# Fitting a minibinder to a DUF4037 domain-containing protein

The chemical problem at this site was that greasy and charged groups lay close together. The target, a DUF4037 domain-containing protein from Actinomycetes, presented helices and loops where aromatic rings and prolines mingled with arginines and acidic side chains. The binder was an 85-residue miniprotein. Every structure and binding outcome described here was computed, and none was measured.

Target sequence: MDRGTDVPDDAATGIPLSRAFFDDVVAPLLSASLPRLRFGAGRLGTGSDVLGFDDDVSRDHDWGLRLSLFVPADAVGDVSALLDDDLPDTFRGLPTRFAFTGESLVRHHVEVTSVREFAVARLGFDPRDGIDVHDWLSVSGQAALEVTAGAVFADPTGELGAVRRALAWYPDDLWRYVLASDWERIAQELPLMARAAEVGDDIGARIIAARLSQIAMHLAFLLERTWPPYAKWFGSAFACLPNAGPVGGSIAAVLDARNLATRHRGLDDALQFLLDRQNALGLTSVETALVPFWDRPHLHPDPAIATRLLEGIADPEVRRLPRGRGSIEQRTDNVAVLTDPAARRASVRDPD

Starting binder: GEVKEYPWIINAGDADFVDAQLFNMIADSDDDKVESTDGVDDDGNPVRLLRMTTKRDIFDIRMVFEKVDPDDDNLYRVNVTITKL

Computed backbone of the complex, before any changes:
């Protein structure tokens, strides 16, 4: 490996390269050897390329010729065996077989699966069967993105498209519920920031301010109907949201602040912008995000915000959801839970 | 005393959630005293009365639980009236 790079810039990105690999190598092999097989394909699942953050730094982890190939469940074995045997050693100067980080096994990374198995592995259910209220709450933004982001190269049965459309965004009633849950989380946490500061606990106050900032950023994702990715890419994806500039500037001021008054002003500004956006969407018509309570020394979210959101819910099952709990990623940031669909589904069904 | 009103929407079992939110808004300290009494108004609506005694002030809180939909026993509008004594 010499000083320069031999890989063209557009061929170096995951999505265009994966599309070319499918079109020029994988699809012809399947058509020749299994001419009756109908197959879908895409670049989906995990990866910075799927999320749209594929640059020179991102290329360091599990980068290469990757593809999801969708076949009937009973064809998975035959298709896998065909690819194991017949994939060429290289494509456009790149190896078709390589080891993922931390693995010793050198293999190709055309992942052969059915659409149902692909969905169940990431969500714990197939969205085409219908998505009940608790299953919606069990979906992390990252799990949704593994299904709905990236690119589809072929979908002749329409199965992959159906799954992706079903998981595109929350139904309106659940959207209102998770929005209200973020405002209620802010109401719960904001007084604690002030109380930590009052006892001279600067470290505690800064940790609470960071958590409040994360909640405000999550609210921005919800208002833009955009699934948030996991922690590594959360800030980068936030910066790509429409109108993220003013909220981001206010959040930076919160995180840089050395005193309570400056942190409070930053949060007030961010939350006011988010409320104005929420009002513009027709979800509420509340004028002021943080309001005084008599002569008390700190501001609070106006309780009308969450109330107006919840008043718009018609579905009785959504109405029965407990206040302030929200979706799985509003309940926990524990990676062991968030990356495990069964754990997520179990967690949202706990009675307390 | 000055009076403020707040509409809340809750499930039937979420009255304690409203209590916690009111405490978070009003209290000066974790030690501040909360006294609670349940009752019924003249129209048969359940009522919760709270008195919160803080370092600086005493607040009387009246929560009236009215059904939003007469056919749905699980959803209430809570009309909260707060009086600063």
């Amino acid at each position: 490996m010499d000083r320069g790079t031999d890989v063209p810039d557009d061929a170096a990105t995951g999505i265009p390269l994966s599309r070319a690999f499918f079109d020029d190598v994988v699809a012809p092999l399947l058509s020749a050897s299994l001419p009756r097989l109908r197959f879908g394909a895409g670049r989906l699942g995990t990866g910075s390329d799927v999320l749209g953050f594929d640059d020179d730094v991102s290329r360091d982890h599990d980068w290469g010729l990757r593809l999801s190939l969708f076949v009937p469940a009973d064809a998975v074995g035959d298709v896998s065996a065909l690819l194991d045997d017949d994939l060429p050693d290289t494509f456009r100067g790149l190896p078709t077989r390589f080891a993922f980080t931390g693995e010793s096994l050198v293999r190709h990374h055309v992942e052969v699966t059915s659409v149902r198995e692909f969905a169940v592995a990431r969500l714990g259910f197939d969205p085409r069967d219908g998505i009940d209220v608790h299953d919606w709450l069990s979906v992390s933004g990252q799990a949704a993105l593994e299904v709905t982001a990236g690119a589809v190269f072929a979908d002749p049965t329409g199965e992959l498209g159906a799954v992706r459309r079903a998981l595109a965004w929350y139904p309106d009633d659940l959207w209102r519920y998770v929005l209200a849950s973020d405002w209620e989380r802010i109401a719960q946490e904001l007084p604690l920031m002030a109380r930590a500061a009052e006892v001279g606990d600067d470290i505690g106050a800064r940790i609470i301010a960071a958590r409040l900032s994360q909640i405000a950023m999550h609210l921005a994702f919800l208002l833009e109907r955009t699934w948030p990715p996991y922690a590594k890419w959360f800030g980068s994806a936030f910066a790509c949201l429409p109108n993220a500039g003013p909220v981001g500037g206010s959040i930076a001021a919160v995180l840089d602040a050395r005193n309570l008054a400056t942190r409070h002003r930053g949060l007030d500004d961010a939350l006011q912008f988010l409320l104005d956006r929420q009002n513009a969407l027709g979800l509420t018509s509340v004028e002021t995000a943080l309001v005084p309570f008599w002569d008390r020394p700190h501001l609070h979210p106006d309780p009308a915000i969450a109330t107006r959101l919840l008043e718009g819910i018609a579905d009785p099952e959504v109405r029965r959801l407990p206040r302030g709990r929200g979706s799985i990623e509003q309940r926990t940031d524990n990676v062991a839970v968030l990356t495990d669909p069964a754990a997520r589904r179990a967690s949202v069904r706990d009675p307390d | 005393g000055e009076v403020k009103e707040y509409p809340w929407i809750i499930n039937a079992g979420d009255a304690d959630f409203v209590d916690a939110q009111l405490f978070n808004m009003i209290a000066d300290s974790d030690d501040d005293k909360v006294e609670s009494t349940d009752g019924v108004d003249d129209d048969g609506n359940p009522v919760r009365l709270l008195r919160m005694t803080t370092k600086r002030d005493i607040f009387d809180i009246r929560m009236v639980f009215e059904k939003v939909d007469p056919d749905d026993d699980n959803l209430y509008r809570v009309n909260v009236t707060i009086t600063k004594l």

In the starting model, the binder's first strand ran past the target's Trp294, Pro303, Thr307 and Arg323. The binder's helix touched target Glu184, Pro191, Phe293 and His300, with salt bridges elsewhere in the interface.

## Round 1: I10A, D14E and N74Y

The thing to know about I10A, D14E and N74Y is that together they left predicted binding about where it was. Binder position 10, in the first strand, only grazed target Arg323 with either side chain. In the loops, Glu14 brushed Arg323 where Asp14 had packed against it, while Tyr74 leaned on target Arg320. The starting design stayed.

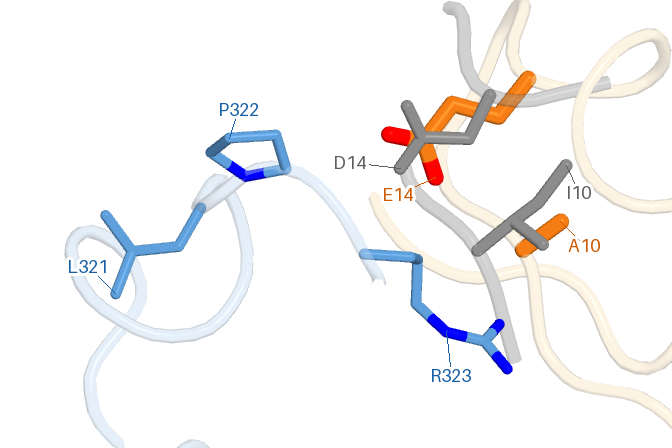
D14E and I10A near target Leu321, Pro322 and Arg323, with old side chains gray, new ones orange and target residues blue. Dashes in these pictures mark polar contacts in a single prediction; the text counts only contacts that most of the models share.

## Round 2: N74Y

For N74Y alone, expected binding was on par with the starting design's. The ring again rested on target Arg320, which Asn74 had hardly reached, but binder Asn11 lost its hydrogen bond to the backbone of target Arg319. The extra packing brought no net benefit and was not kept.

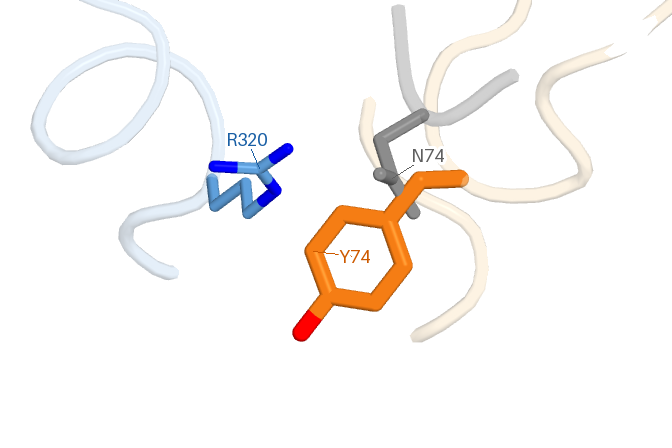
N74Y beside target Arg320.

## Round 3: Y6L, V40T and L75F

Y6L, V40T and L75F in the binder's strands left modelled binding essentially as it was. Leu6 kept the tyrosine's contact with target Pro303 but lost that with Phe293. Position 40 made no lasting contact either way, and Phe75 lay against target Arg319 as leucine had. None was carried forward.

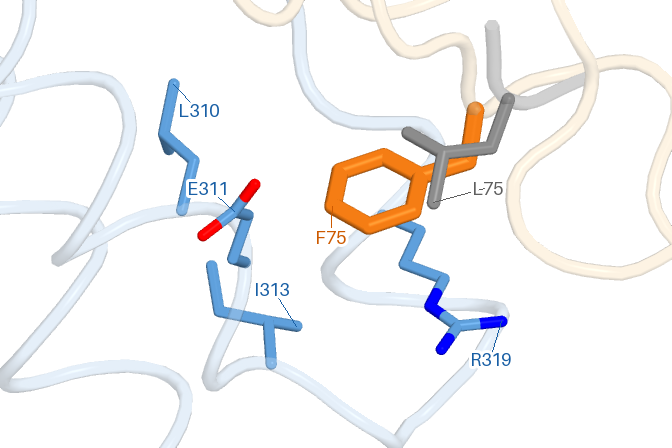
L75F with target Leu310, Glu311, Ile313 and Arg319.

## Round 4: Q21F, M25Q and I26R

In terms of predicted binding, Q21F, M25Q and I26R were a large step backward, and the variant could not be placed reliably on the target. All were in the binder's helix, where Met25 and Ile26 had covered target Phe293. Making that pair polar, with an arginine near target Arg296, was a plausible cause, though the bulkier Phe21 may have contributed.

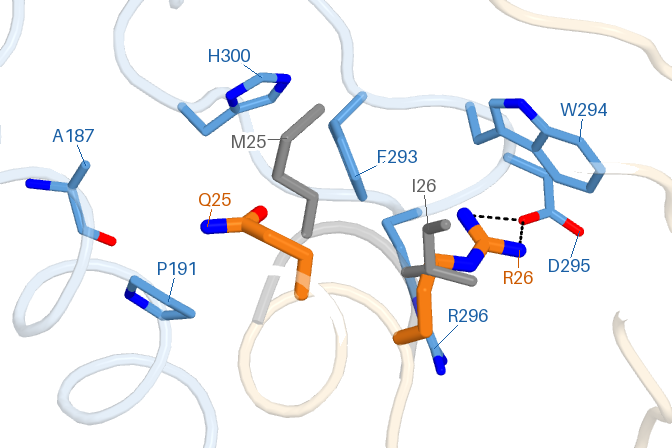
M25Q and I26R with target residues including Phe293, Arg296 and His300.

## Round 5: R77K

The R77K variant seemed, in the model, to bind about as strongly as the starting design. Arg77, on the binder's fifth strand, had formed a salt bridge with target Glu311, whereas the shorter lysine found no steady partner. Binder Asn24 gained a backbone hydrogen bond to target Arg195, so the bridge was either dispensable or compensated for. Arginine stayed.

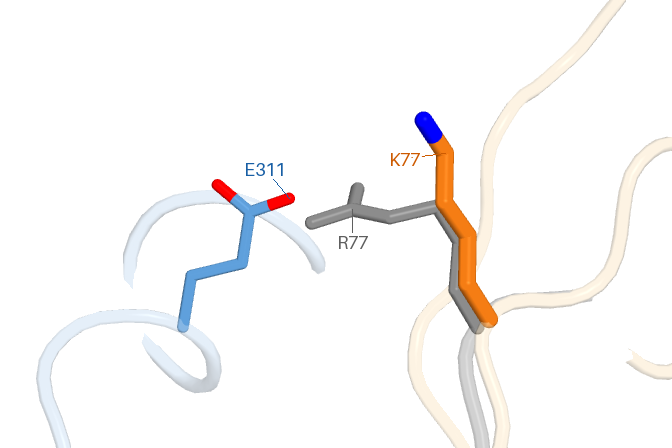
R77K beside target Glu311.

## Round 6: D14S, F17H and N74S

Together, D14S, F17H and N74S weakened the predicted interaction and were dropped. Binder Asp14 and Phe17 had both packed against target Arg323, while Asn74 had scarcely touched Arg320. Removing an acid and a phenyl ring from around one arginine could have been costly, but the variant gave no trustworthy arrangement to inspect.

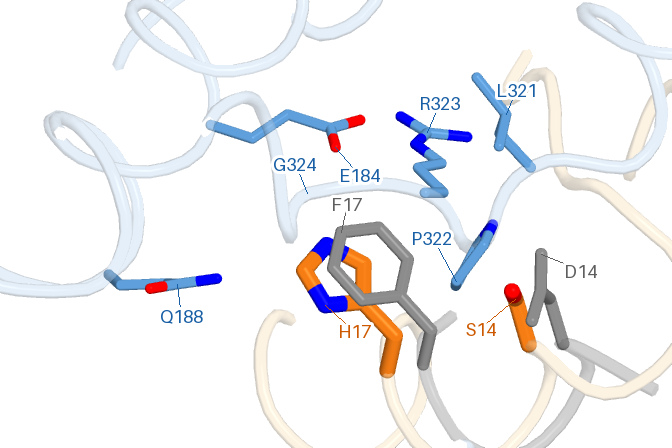
F17H and D14S with target residues including Glu184 and Arg323.

## Round 7: P7T

For P7T, expected binding was stronger than the starting design's, making this the best design so far. Binder residue 7 made a backbone hydrogen bond to target Thr307 both before and after, so local contacts did not explain the gain. Threonine suits a strand better than proline and may have eased the backbone geometry. Elsewhere, binder Thr54 gained a hydrogen bond to target Arg296, and Asn11 lost its bond to Arg319.

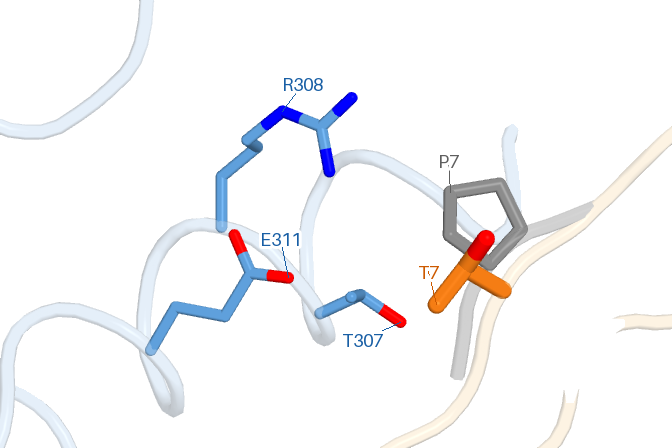
P7T with target Thr307, Arg308 and Glu311.

## Round 8: D14E

D14E in the binder's loop strengthened modelled binding and was kept alongside Thr7. In this background Asp14 had only skimmed target Arg323, but Glu14 hydrogen-bonded to its backbone, presumably thanks to the extra methylene. The same replacement had made no such bond in round 1, so its value apparently depended on context.

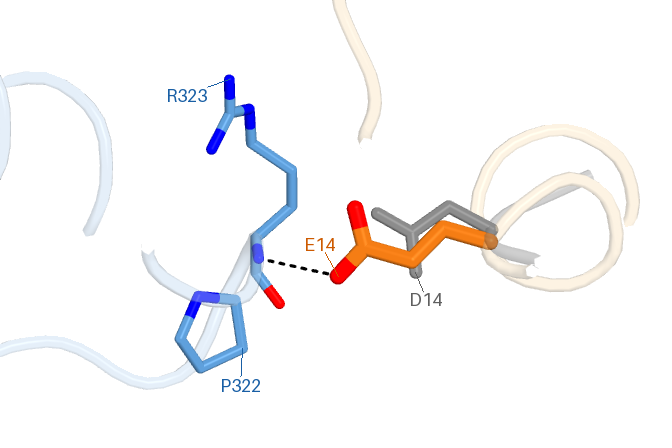
D14E beside target Pro322 and Arg323.

## Round 9: M25E

In terms of predicted binding, M25E fell far behind the best design so far. The binder's methionine had packed against target Phe293 and His300, and glutamate retained only His300. Binder Asp30 also lost its salt bridge to target Arg195. New hydrogen bonds from the helix did not make up for this, suggesting that the aromatic patch needed nonpolar cover, as round 4 had hinted.

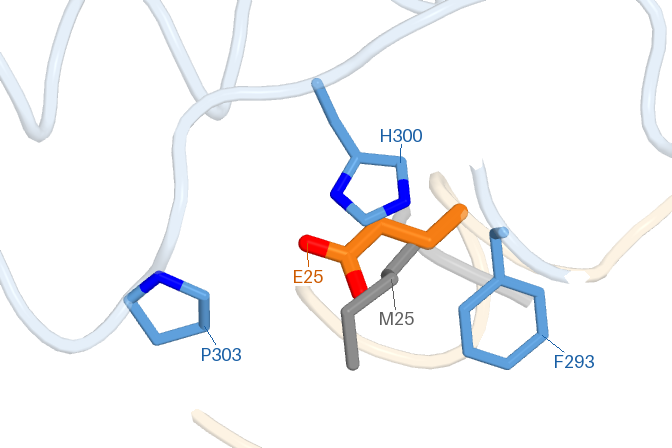
M25E with target Phe293, His300 and Pro303.

## Round 10: F17K

The F17K variant was predicted to bind less strongly than the best design so far. Phe17, in the binder's helix, had packed against target Glu184 and Arg323. Lysine hydrogen-bonded to the Arg323 backbone, but gave up that packing and brought positive charge close to target Arg325. A neutral ring probably suited this arginine-rich stretch better, and phenylalanine stayed.

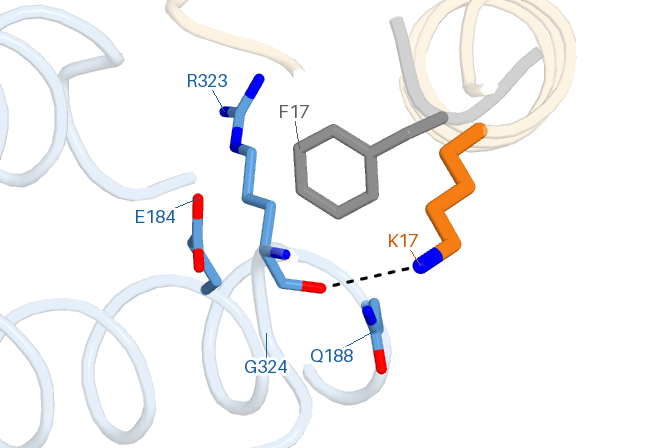
F17K with target Glu184, Gln188, Arg323 and Gly324.

## Round 11: K4E, I10V and E14K

The combination of K4E, I10V and E14K sharply weakened the modelled interaction and was discarded. On the binder's first strand, Glu4 still touched target Trp294 but lost the lysine's contact with Phe293, while Val10 stayed marginal. Lys14 exchanged the Arg323 backbone bond for a salt bridge to target Asp352. Either charge reversal, or both, might have been responsible.

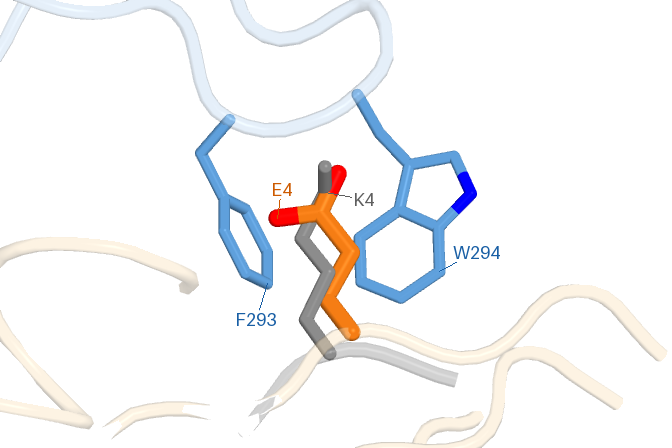
K4E beside target Phe293 and Trp294.

## Round 12: W8Y, F59N and L75F

For the variant with W8Y, F59N and L75F, expected binding was stronger than that of the best design so far, and all three were carried forward. Binder Tyr8 and Phe75 kept their predecessors' contacts with target Pro303 and Arg319, respectively. On the fourth strand, Asn59 traded packing against target Phe293, Trp294 and Arg296 for a hydrogen bond to Trp294. Binder Ile9 also settled against target Thr307 and Leu310, although some polar contacts to Trp294 and Arg296 disappeared. No single replacement could be credited.

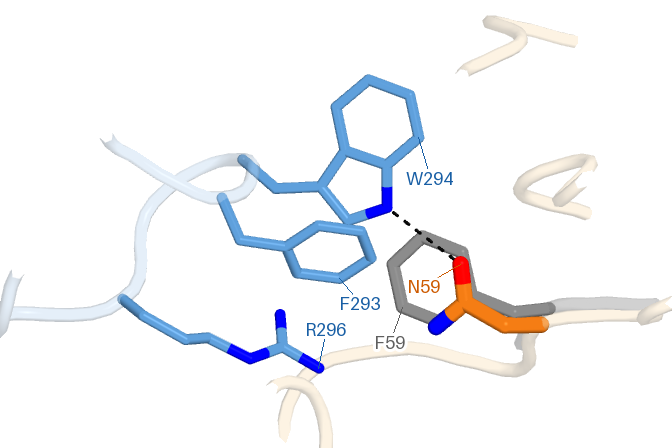
F59N with target Phe293, Trp294 and Arg296.

## Round 13: Q21L

Q21L in the binder's helix weakened predicted binding and was not kept. Glutamine had lightly touched target Glu184, Ala187 and Gln188, whereas leucine packed on Ala187. Binder Arg56 lost its salt bridge to target Asp295, and contacts along the first strand shifted. Leucine may have fitted poorly among these partly polar neighbours, though the contacts did not settle the matter.

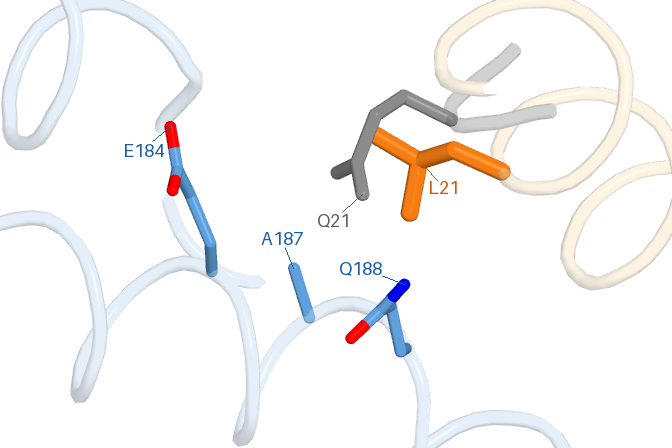
Q21L with target Glu184, Ala187 and Gln188.

## Round 14: Q21G, I26M and R77G

In terms of predicted binding, Q21G, I26M and R77G were a major loss against the best design so far, and no dependable complex emerged. Binder Ile26 had packed on target Phe293, and Arg77 had paired with Glu311. Glycines in both a helix and a strand might have loosened the binder's own fold, but the effects could not be separated.

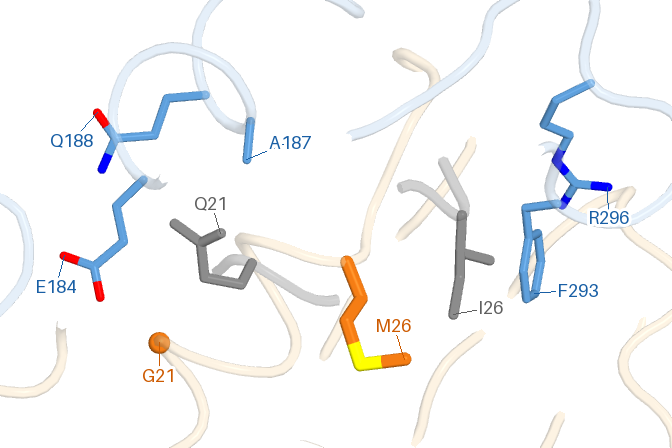
I26M and Q21G, laid onto the earlier design's pose, with target residues including Gln188, Phe293 and Arg296.

## The final design

The best design overall came from round 12 and carried P7T, W8Y, D14E, F59N and L75F. Its interface was modelled with confidence, and it was predicted to bind far better than the start.

Final binder: GEVKEYTYIINAGEADFVDAQLFNMIADSDDDKVESTDGVDDDGNPVRLLRMTTKRDINDIRMVFEKVDPDDDNFYRVNVTITKL

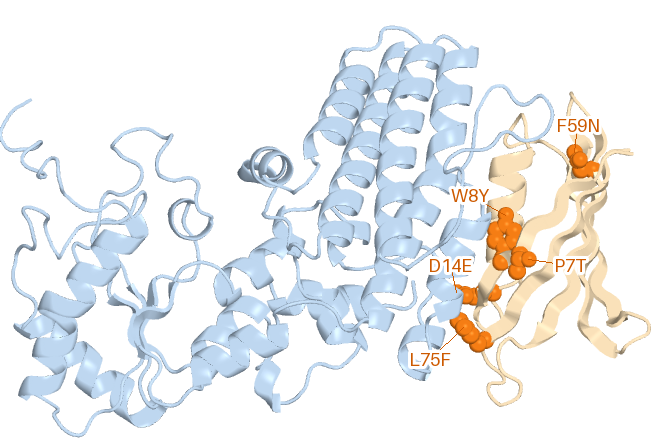
The final complex, with the target pale blue, the binder pale orange and side chains that differ from the start as orange spheres.

## What this target wants from a binder

The predictions favored nonpolar cover for target Phe293 and His300, supplied by binder Met25 with Ile26 alongside. Around target Arg323, they favored a neutral aromatic ring at binder position 17 and a glutamate at 14 able to reach the backbone. On the first strand, threonine was preferred to proline at 7, with Tyr6 and Tyr8 on target Pro303 and Ile9 against Thr307, Leu310 and Glu311. Target Trp294 accepted a hydrogen bond from binder Asn59, though that replacement was never tested alone.

The models argued against acid at binder position 25, lysine at 17 and leucine in place of Gln21. Less decisively, they warned against charge reversals at 4 and 14 and glycines within the helix or strands. Extra packing at 74 brought no predicted gain, and a new contact was no guarantee of a better design.